Side-chain changes in a minibinder against an ECF-type sigma factor

The target was an RNA polymerase ECF-type sigma factor from Bacteroidia.

Target sequence: MFDIQTKIGLKKGNPDAFKEVFRVLYPRLKGYCKLFISNESQVEDIIQESFLKLWEKRDSIQTEKSVESFVFVIVRNRCLNYLKKKKLEEGKIGLETMDVVELQYLYQLDFTEKEEKSLEEMLIESFQKAVEELPGKMKEVFTRCKIEGEKQKEVAGELGISLKMVEKHISKAKQQIRKKLISQYPALILLITILID

Starting binder sequence: PSKKERKAIELRKLLKELEEIAEEKFELQWKYFMEMAKLKKMIDNGEGGDKEEQKREKNRYVSMYAAASIQIAAARILIAAVEIALALL

Co-folded model of the target and the binder:
């Protein structure tokens, strides 16, 4: 949700407001568009033209309404027009043979619930899940020492365990996390291993 | 400093460099988007003379925009990998 100052900035043609909207919505709209279109170049074109349309129609922006919904409608309509044009060019459809049920499904998809996650986001989430799945004390030691940056001696003292036990917890945590991630992201985990070595 | 500490320093420096690259590429992506918007307006209004040259120039910015998008995504994947490497170091 964009605040009212951003919406006012959009309406007035403030480039910083447009940059912020572009930064936030681009990945979400790309994910939505890829539900319909597999051609990456065409997806980029549609999103780019959709943002150009937002810029052209900026005077029509109503600050009491959702900017996200406005851009979503533009992207959805461009996706539909592309699919219609592609089917006509391939000789697959005429106007009277357009599948009404297919059109209804395309219109029913809610972009706010169907967000494509980037490989970055999926990797970070898988790491976080692997940490969450660690056994209780191991999880606490790893999180405090390796995520939150606390010194191992301080964590050992506060938990009432030896420094050697803290080191053991961290070592086993790393092993479990690597094992979990290598099954999902073997190339990226190999890269991570090289970076550490 | 220990070997592990030196590696952590190197990885944090790399992380900062990757974040700077990602932001640099986003600024270029935004610049190319704004240039395309200007050219589209000139073409639509019949300004500036040679419409076919303006369309070719707009298409150059479309290509540069797409390239910047790929570079941002690549930088973001590497940032995530370095962050995880720091946690597993």
């Amino acid at each position: 949700m964009f605040d009212i100052q951003t919406k006012i900035g959009l309406k007035k043609g403030n480039p910083d407001a447009f940059k912020e909207v572009f930064r936030v919505l681009y990945p979400r709209l790309k994910g939505y568009c890829k539900l319909f279109i597999s051609n990456e170049s065409q997806v980029e074109d549609i999103i780019q033209e959709s943002f150009l349309k937002l810029w052209e129609k900026r005077d029509s922006i109503q600050t009491e309404k959702s900017v996200e919904s406005f851009v979503f409608v533009i992207v959805r309509n461009r996706c539909l027009n592309y699919l219609k044009k592609k089917k006509l060019e391939e000789g697959k459809i005429g106007l009277e043979t357009m599948d009404v049920v297919e059109l209804q499904y395309l219109y029913q998809l809610d972009f706010t619930e169907k967000e494509e996650k980037s490989l970055e986001e999926m990797l970070i989430e898988s790491f976080q899940k692997a940490v969450e799945e660690l056994p209780g004390k191991m999880k606490e030691v790893f999180t405090r020492c390796k995520i939150e940056g606390e010194k191992q001696k301080e964590v050992a003292g506060e938990l009432g365990i030896s420094l050697k036990m803290v080191e053991k917890h961290i070592s086993k945590a790393k092993q479990q996390i690597r094992k979990k991630l290598i099954s999902q992201y073997p190339a990226l985990i190999l890269l991570i291993t090289i970076l550490i070595d | 400093p220990s070997k592990k500490e030196r590696k952590a320093i190197e990885l944090r420096k790399l992380l900062k460099e990757l974040e700077e690259i990602a932001e640099e590429k986003f600024e270029l992506q935004w610049k190319y988007f704004m240039e395309m918007a200007k050219l589209k307006k000139m073409i639509d209004n019949g300004e500036g003379g040679d419409k076919e040259e303006q369309k070719r120039e707009k298409n150059r910015y479309v290509s540069m925009y797409a390239a910047a998008s790929i570079q941002i995504a690549a930088a973001r994947i590497l940032i995530a990998a370095v962050e995880i490497a720091l946690a597993l170091l």

All structures here were computed, so every effect on binding is a prediction rather than a measurement.

1. The binder mutations F33Y and L88F lowered computed binding. In the starting design, F33 lay against target F51 and L52, and L88 against target F127, K174 and I177. An added hydroxyl or a bulkier ring may have fitted these largely nonpolar sites poorly, but the variant could not be placed reliably, leaving the cause uncertain. The starting design was retained.

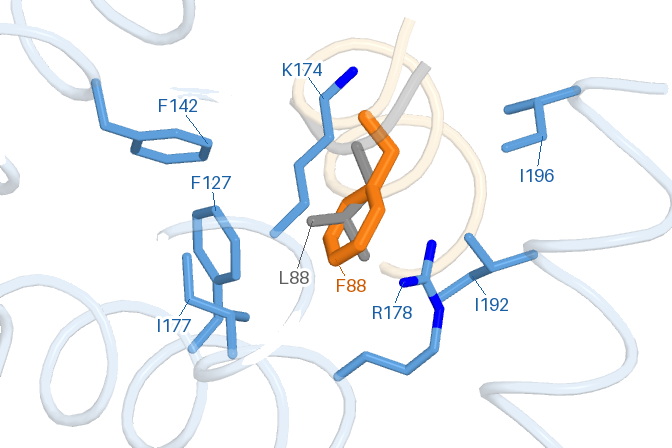
L88F among target F127, K174, I177 and R178, with the old side chain in gray, the new one in orange and target residues in blue. The close-ups each come from a single predicted structure, whose polar contacts are dashed; the text goes by what most predictions agree on, which may be fewer bonds.

2. With A73E and E83K, the binder was predicted to bind better. A73 had lacked a stable partner, whereas E73 formed salt bridges with target K30 and K34, which plausibly outweighed repulsion from target E40. Binder K83 also rested against target I124, which the glutamate had only grazed. Either mutation could have contributed, and both were carried forward.

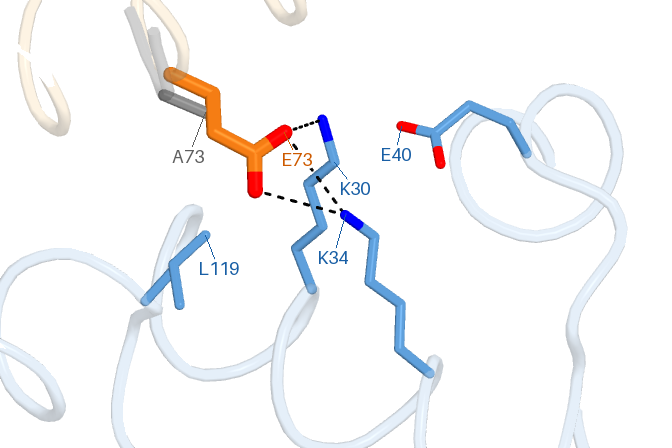
A73E beside target K30, K34 and E40.

3. Q29M and W30F left computed binding about level with the best design so far. Methionine kept the contact with target F22 and added Y26, while the smaller ring at binder position 30 held target F18, K19 and F22 but lost P15. A gain may have offset a loss, or both may have mattered little. Neither was kept.

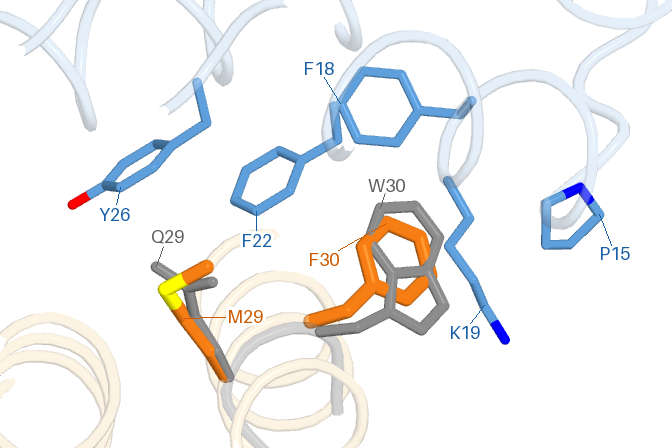
W30F and Q29M with target P15, F18, K19, F22 and Y26.

4. Combining Q29M, V62S and Y65L raised computed binding sharply. M29 again reached target F22 and Y26, aromatic rings that suit a flexible, nonpolar partner. S62 hydrogen-bonded to target Q48, where valine had offered only packing. L65 stayed against target Y26 and Q48 but gave up the tyrosine's contact with F22 and hydrogen bond to Y26. The individual contributions could not be separated, and the variant became the best design so far.

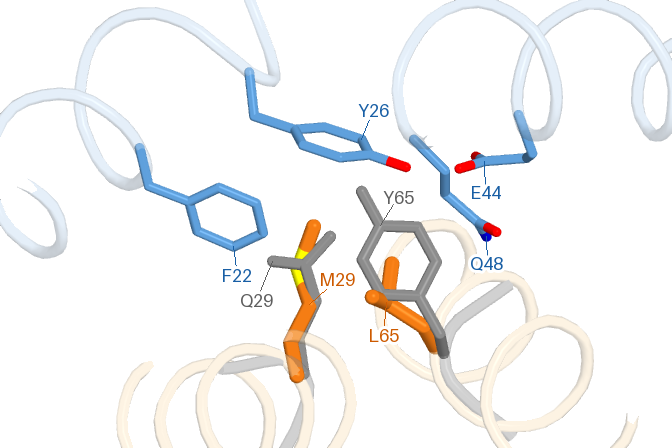
Y65L and Q29M near target F22, Y26, E44 and Q48.

5. The variant with W30E and S69Y was predicted to bind far worse. W30 had covered target P15, F18, K19 and F22, and S69 had hydrogen-bonded to target K30 and E44. The binder now shifted, with E30 and Y69 merely brushing target Y105 and Q108, respectively. Charge on a largely nonpolar patch, bulk at a small polar site, or both could have displaced it. The pair was discarded.

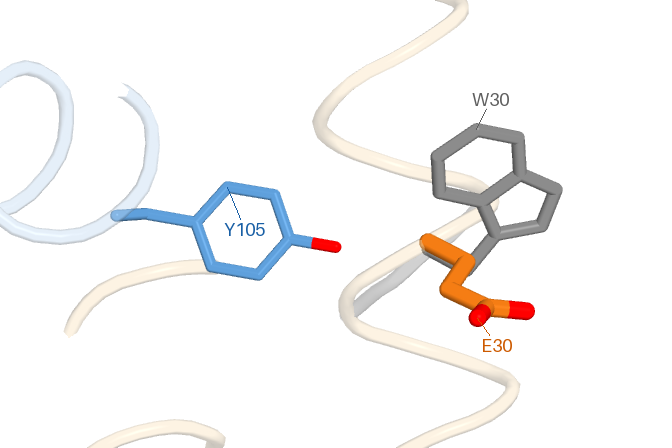
W30E near target Y105, with the old binder superimposed on the new pose.

6. S69P together with I79N was expected to hurt binding severely. S69 had touched target Y26 besides making its hydrogen bonds, while I79 had hardly reached target E120. No dependable pose emerged to explain the result, although proline lacks serine's hydroxyl and could have distorted the binder's second helix. Neither mutation was adopted.

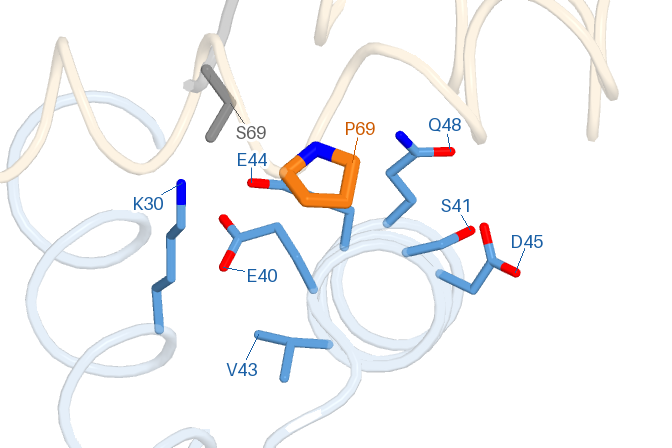
S69P near target K30, E40 and E44, with the variant superimposed on the earlier design's pose.

7. After K58D, A66Q and E73R, computed binding went down. Binder position 58 lost its salt bridge to target E49, and position 73 exchanged its bridges to target K30 and K34 for a positive charge close to K34. Q66 gained hydrogen bonds to target S41 and D45, but these apparently could not make up for the charge reversals. The variant was set aside.

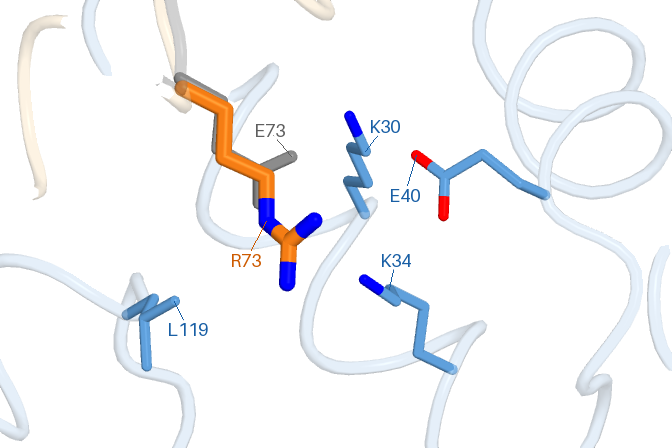
E73R beside target K30, K34 and E40.

8. F26D and S69V gave a variant predicted to bind worse. The ring of binder F26 had lain across target K19, F22 and R23, whereas aspartate scarcely reached K19, suggesting that opposite charge was no substitute for packing here. V69 touched target F22 and Y26 but could not make serine's hydrogen bonds. The best design so far was unchanged.

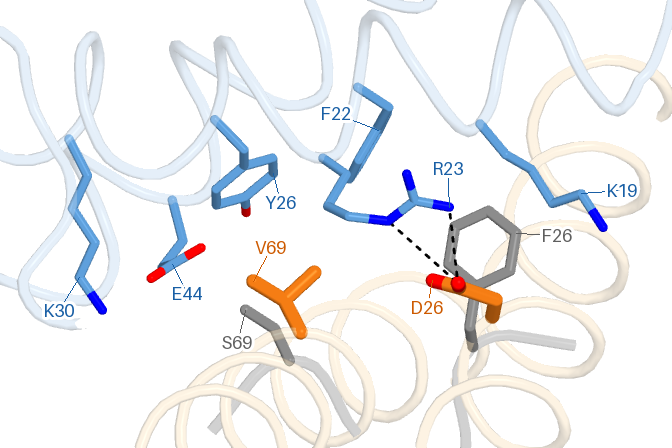
S69V and F26D with target K19, F22, R23, Y26, K30 and E44.

9. F33I with A37G sent computed binding steeply down. F33, in the binder's first helix, had nestled among target F18, F22, F51 and L52, while isoleucine reached only F22 and Q48. Binder position 37 made little contact in either form, though glycine may have loosened the helix. Both mutations were dropped.

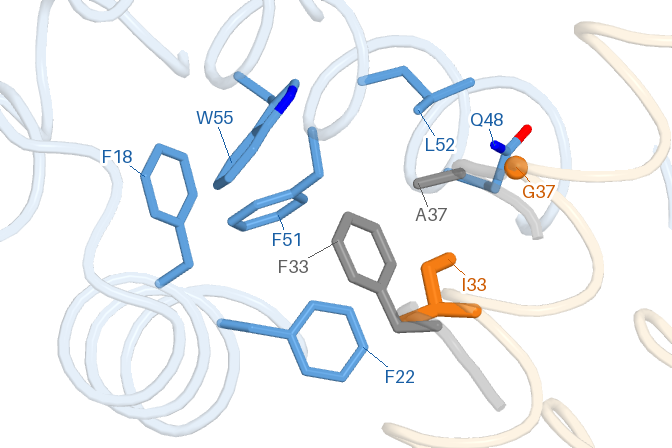
F33I and A37G among target F18, F22, Q48, F51, L52 and W55.

10. The combination of S62F, E73A and A87I was expected to hurt binding. F62 lay against target D45 and Q48 but lost serine's side-chain hydrogen bond, and A73 abandoned target K30 and K34. I87 added target F142 to its contact with F127. The extra packing seemingly did not repay the lost polar interactions, and the variant was not kept.

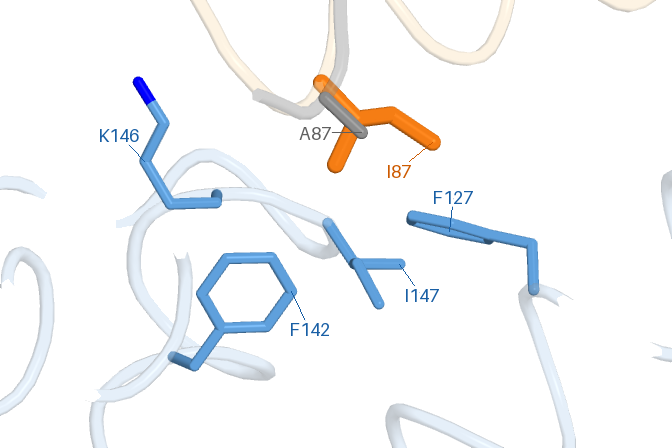
A87I near target F127, F142, K146 and I147.

11. K58I and A66H made little difference to computed binding. Isoleucine gave up the salt bridge to target E49, while histidine kept alanine's contact with target E44 and added S41. That bridge was therefore either dispensable or balanced by the new packing. The best design so far stood.

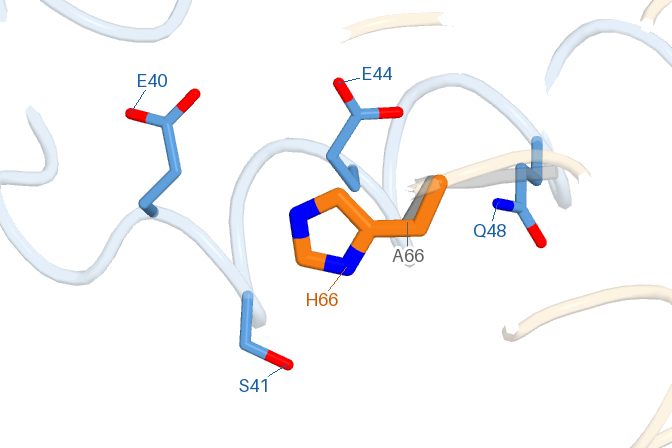
A66H beside target E40, S41, E44 and Q48.

12. With F33V, S62Q and A81V, the binder was predicted to bind much worse. Of the target cluster around binder position 33, valine retained only F22. Q62 hydrogen-bonded to the backbone of target S41 instead of to Q48, and V81 spread from target L191 onto L188 and I192. The resemblance to variant 9 pointed to the missing aromatic ring, though neither variant isolated it. All three mutations were rejected.

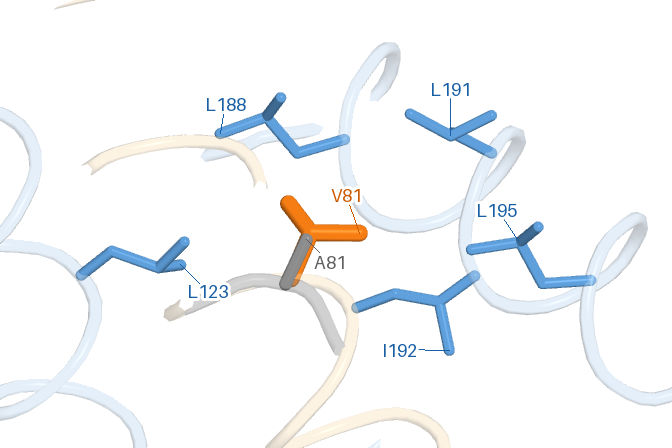
A81V among target L188, L191, I192 and L195.

13. L65M and I72H brought computed binding up. Methionine preserved leucine's contacts with target Y26 and Q48 and also reached F22, plausibly because its unbranched chain extended farther. H72 just grazed target P27, where isoleucine had made no lasting contact. The packing of M65 offered the more visible explanation, but H72 could have contributed too. This variant became the best design so far.

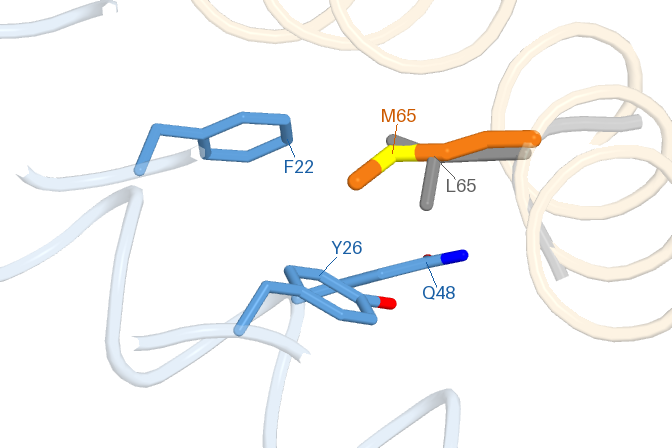
L65M with target F22, Y26 and Q48.

14. S62Y, R76N and L89A were together expected to hurt binding. Y62 kept the backbone hydrogen bond to target Q48 but lost the side-chain one, and N76 still touched target E120 without arginine's salt bridge. At the binder's end, A89 preserved leucine's backbone bonds to target K146 and K174 and its contact with I196. The polar losses seemed the likelier cause, and the variant was discarded.

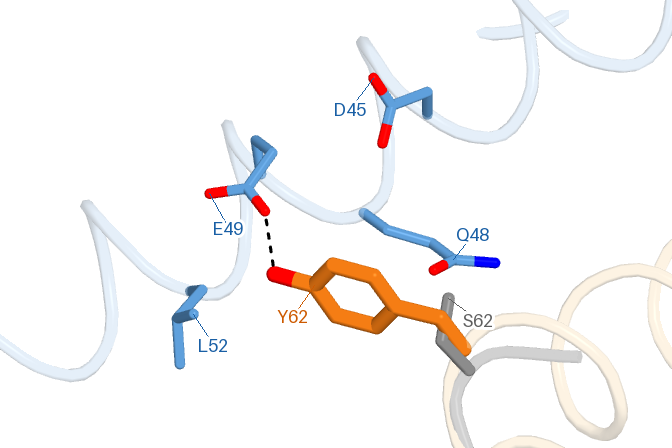
S62Y near target D45, Q48, E49 and L52.

15. A variant carrying W30F, M65L and A87P was predicted to bind about as well as the best design so far. F30 lost target P15 and L65 lost target F22, while P87 kept target F127 and added K146. New packing elsewhere, on target W55, L191 and L195, may have helped to balance the losses. The mutations were not carried forward.

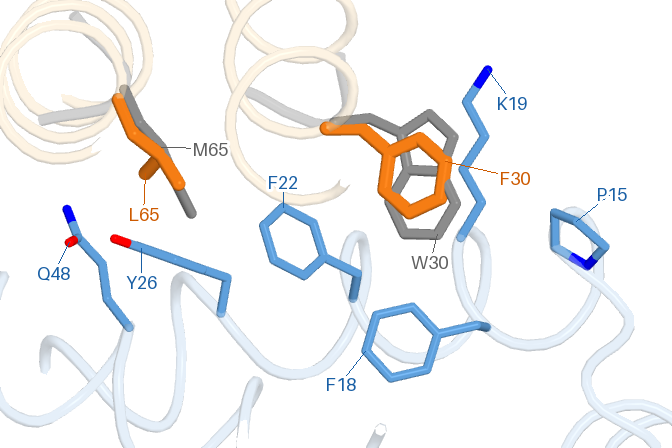
W30F and M65L with target P15, F18, F22, Y26 and Q48.

16. Under F26M and K58I, computed binding held roughly steady. M26 stayed against target F22 and R23 and traded K19 for P27, suggesting that another sizeable nonpolar side chain could serve here. As in variant 11, the salt bridge to target E49 vanished without an evident net cost. Neither mutation was retained.

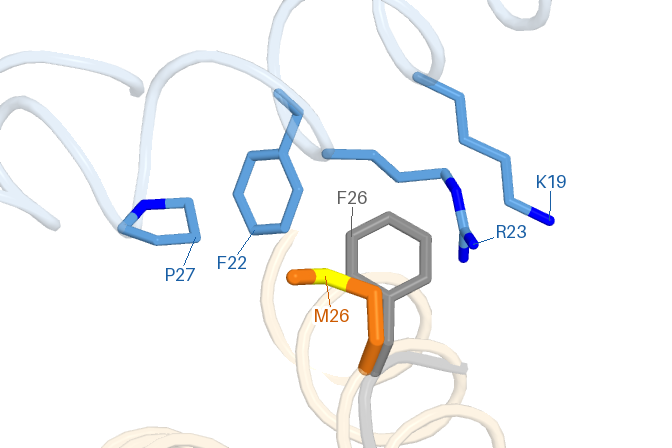
F26M beside target K19, F22, R23 and P27.

17. W30Q paired with V82W reduced computed binding. Glutamine still touched target K19 and F22 but lost P15 and F18, whereas phenylalanine at this position had kept F18. W82 settled against target L195, which valine had only skimmed, but this apparently did not compensate. The variant was set aside.

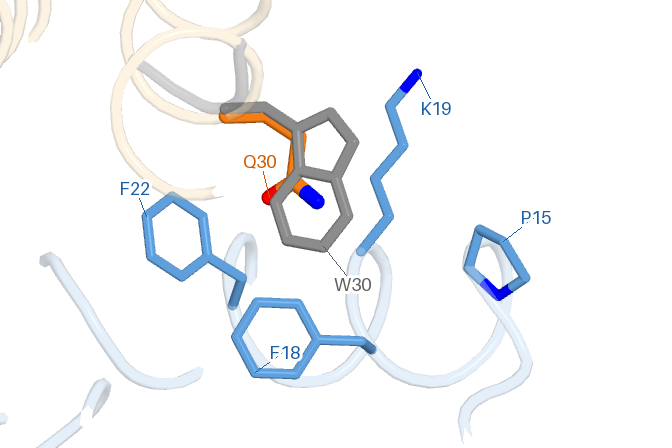
W30Q with target P15, F18, K19 and F22.

The best design overall was variant 13, which differed from the start by Q29M, V62S, Y65M, I72H, A73E and E83K. It was predicted to bind far better than the starting design, and its interface was modelled with confidence.

Final binder sequence: PSKKERKAIELRKLLKELEEIAEEKFELMWKYFMEMAKLKKMIDNGEGGDKEEQKREKNRYSSMMAAASIQHEAARILIAAVKIALALL

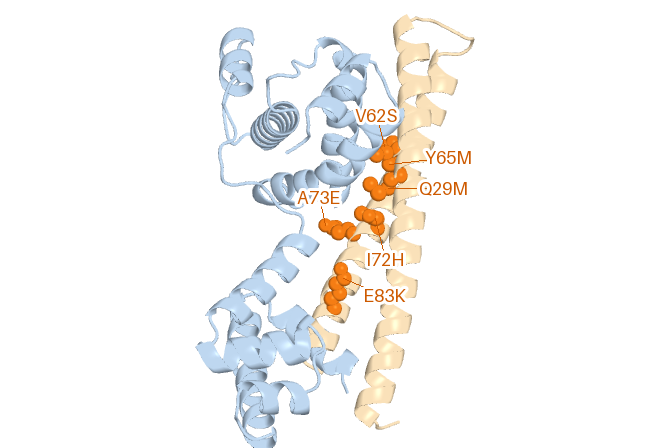
The final complex, with the target in pale blue, the binder in pale orange and the side chains that differ from the start as orange spheres.

Because mutations were always made in groups, the preferences at single positions remained inferences. The predictions favored broad nonpolar coverage of target F18, F22, Y26, F51 and L52. On the binder, this meant phenylalanine at 33, tryptophan or phenylalanine at 30, phenylalanine or methionine at 26, methionine at 29, and methionine or perhaps leucine at 65. Binder A80, A81, I84, A85 and L88 covered a second, largely nonpolar surface that included target F127, I177 and I192, although its requirements were less thoroughly tested.

Alongside this packing, the predictions favored well-matched polar groups on the binder: serine at 62 for target Q48, serine at 69 for target K30 and E44, glutamate at 73 for target K30 and K34, and probably arginine at 76 for target E120. The salt bridge from binder K58 appeared optional. They disfavored variants with aliphatic branched residues or tyrosine at 33, acidic or amide side chains in place of the rings at 26 and 30, bulky residues at 62, any tested replacement of S69, or loss of the negative charge at 73.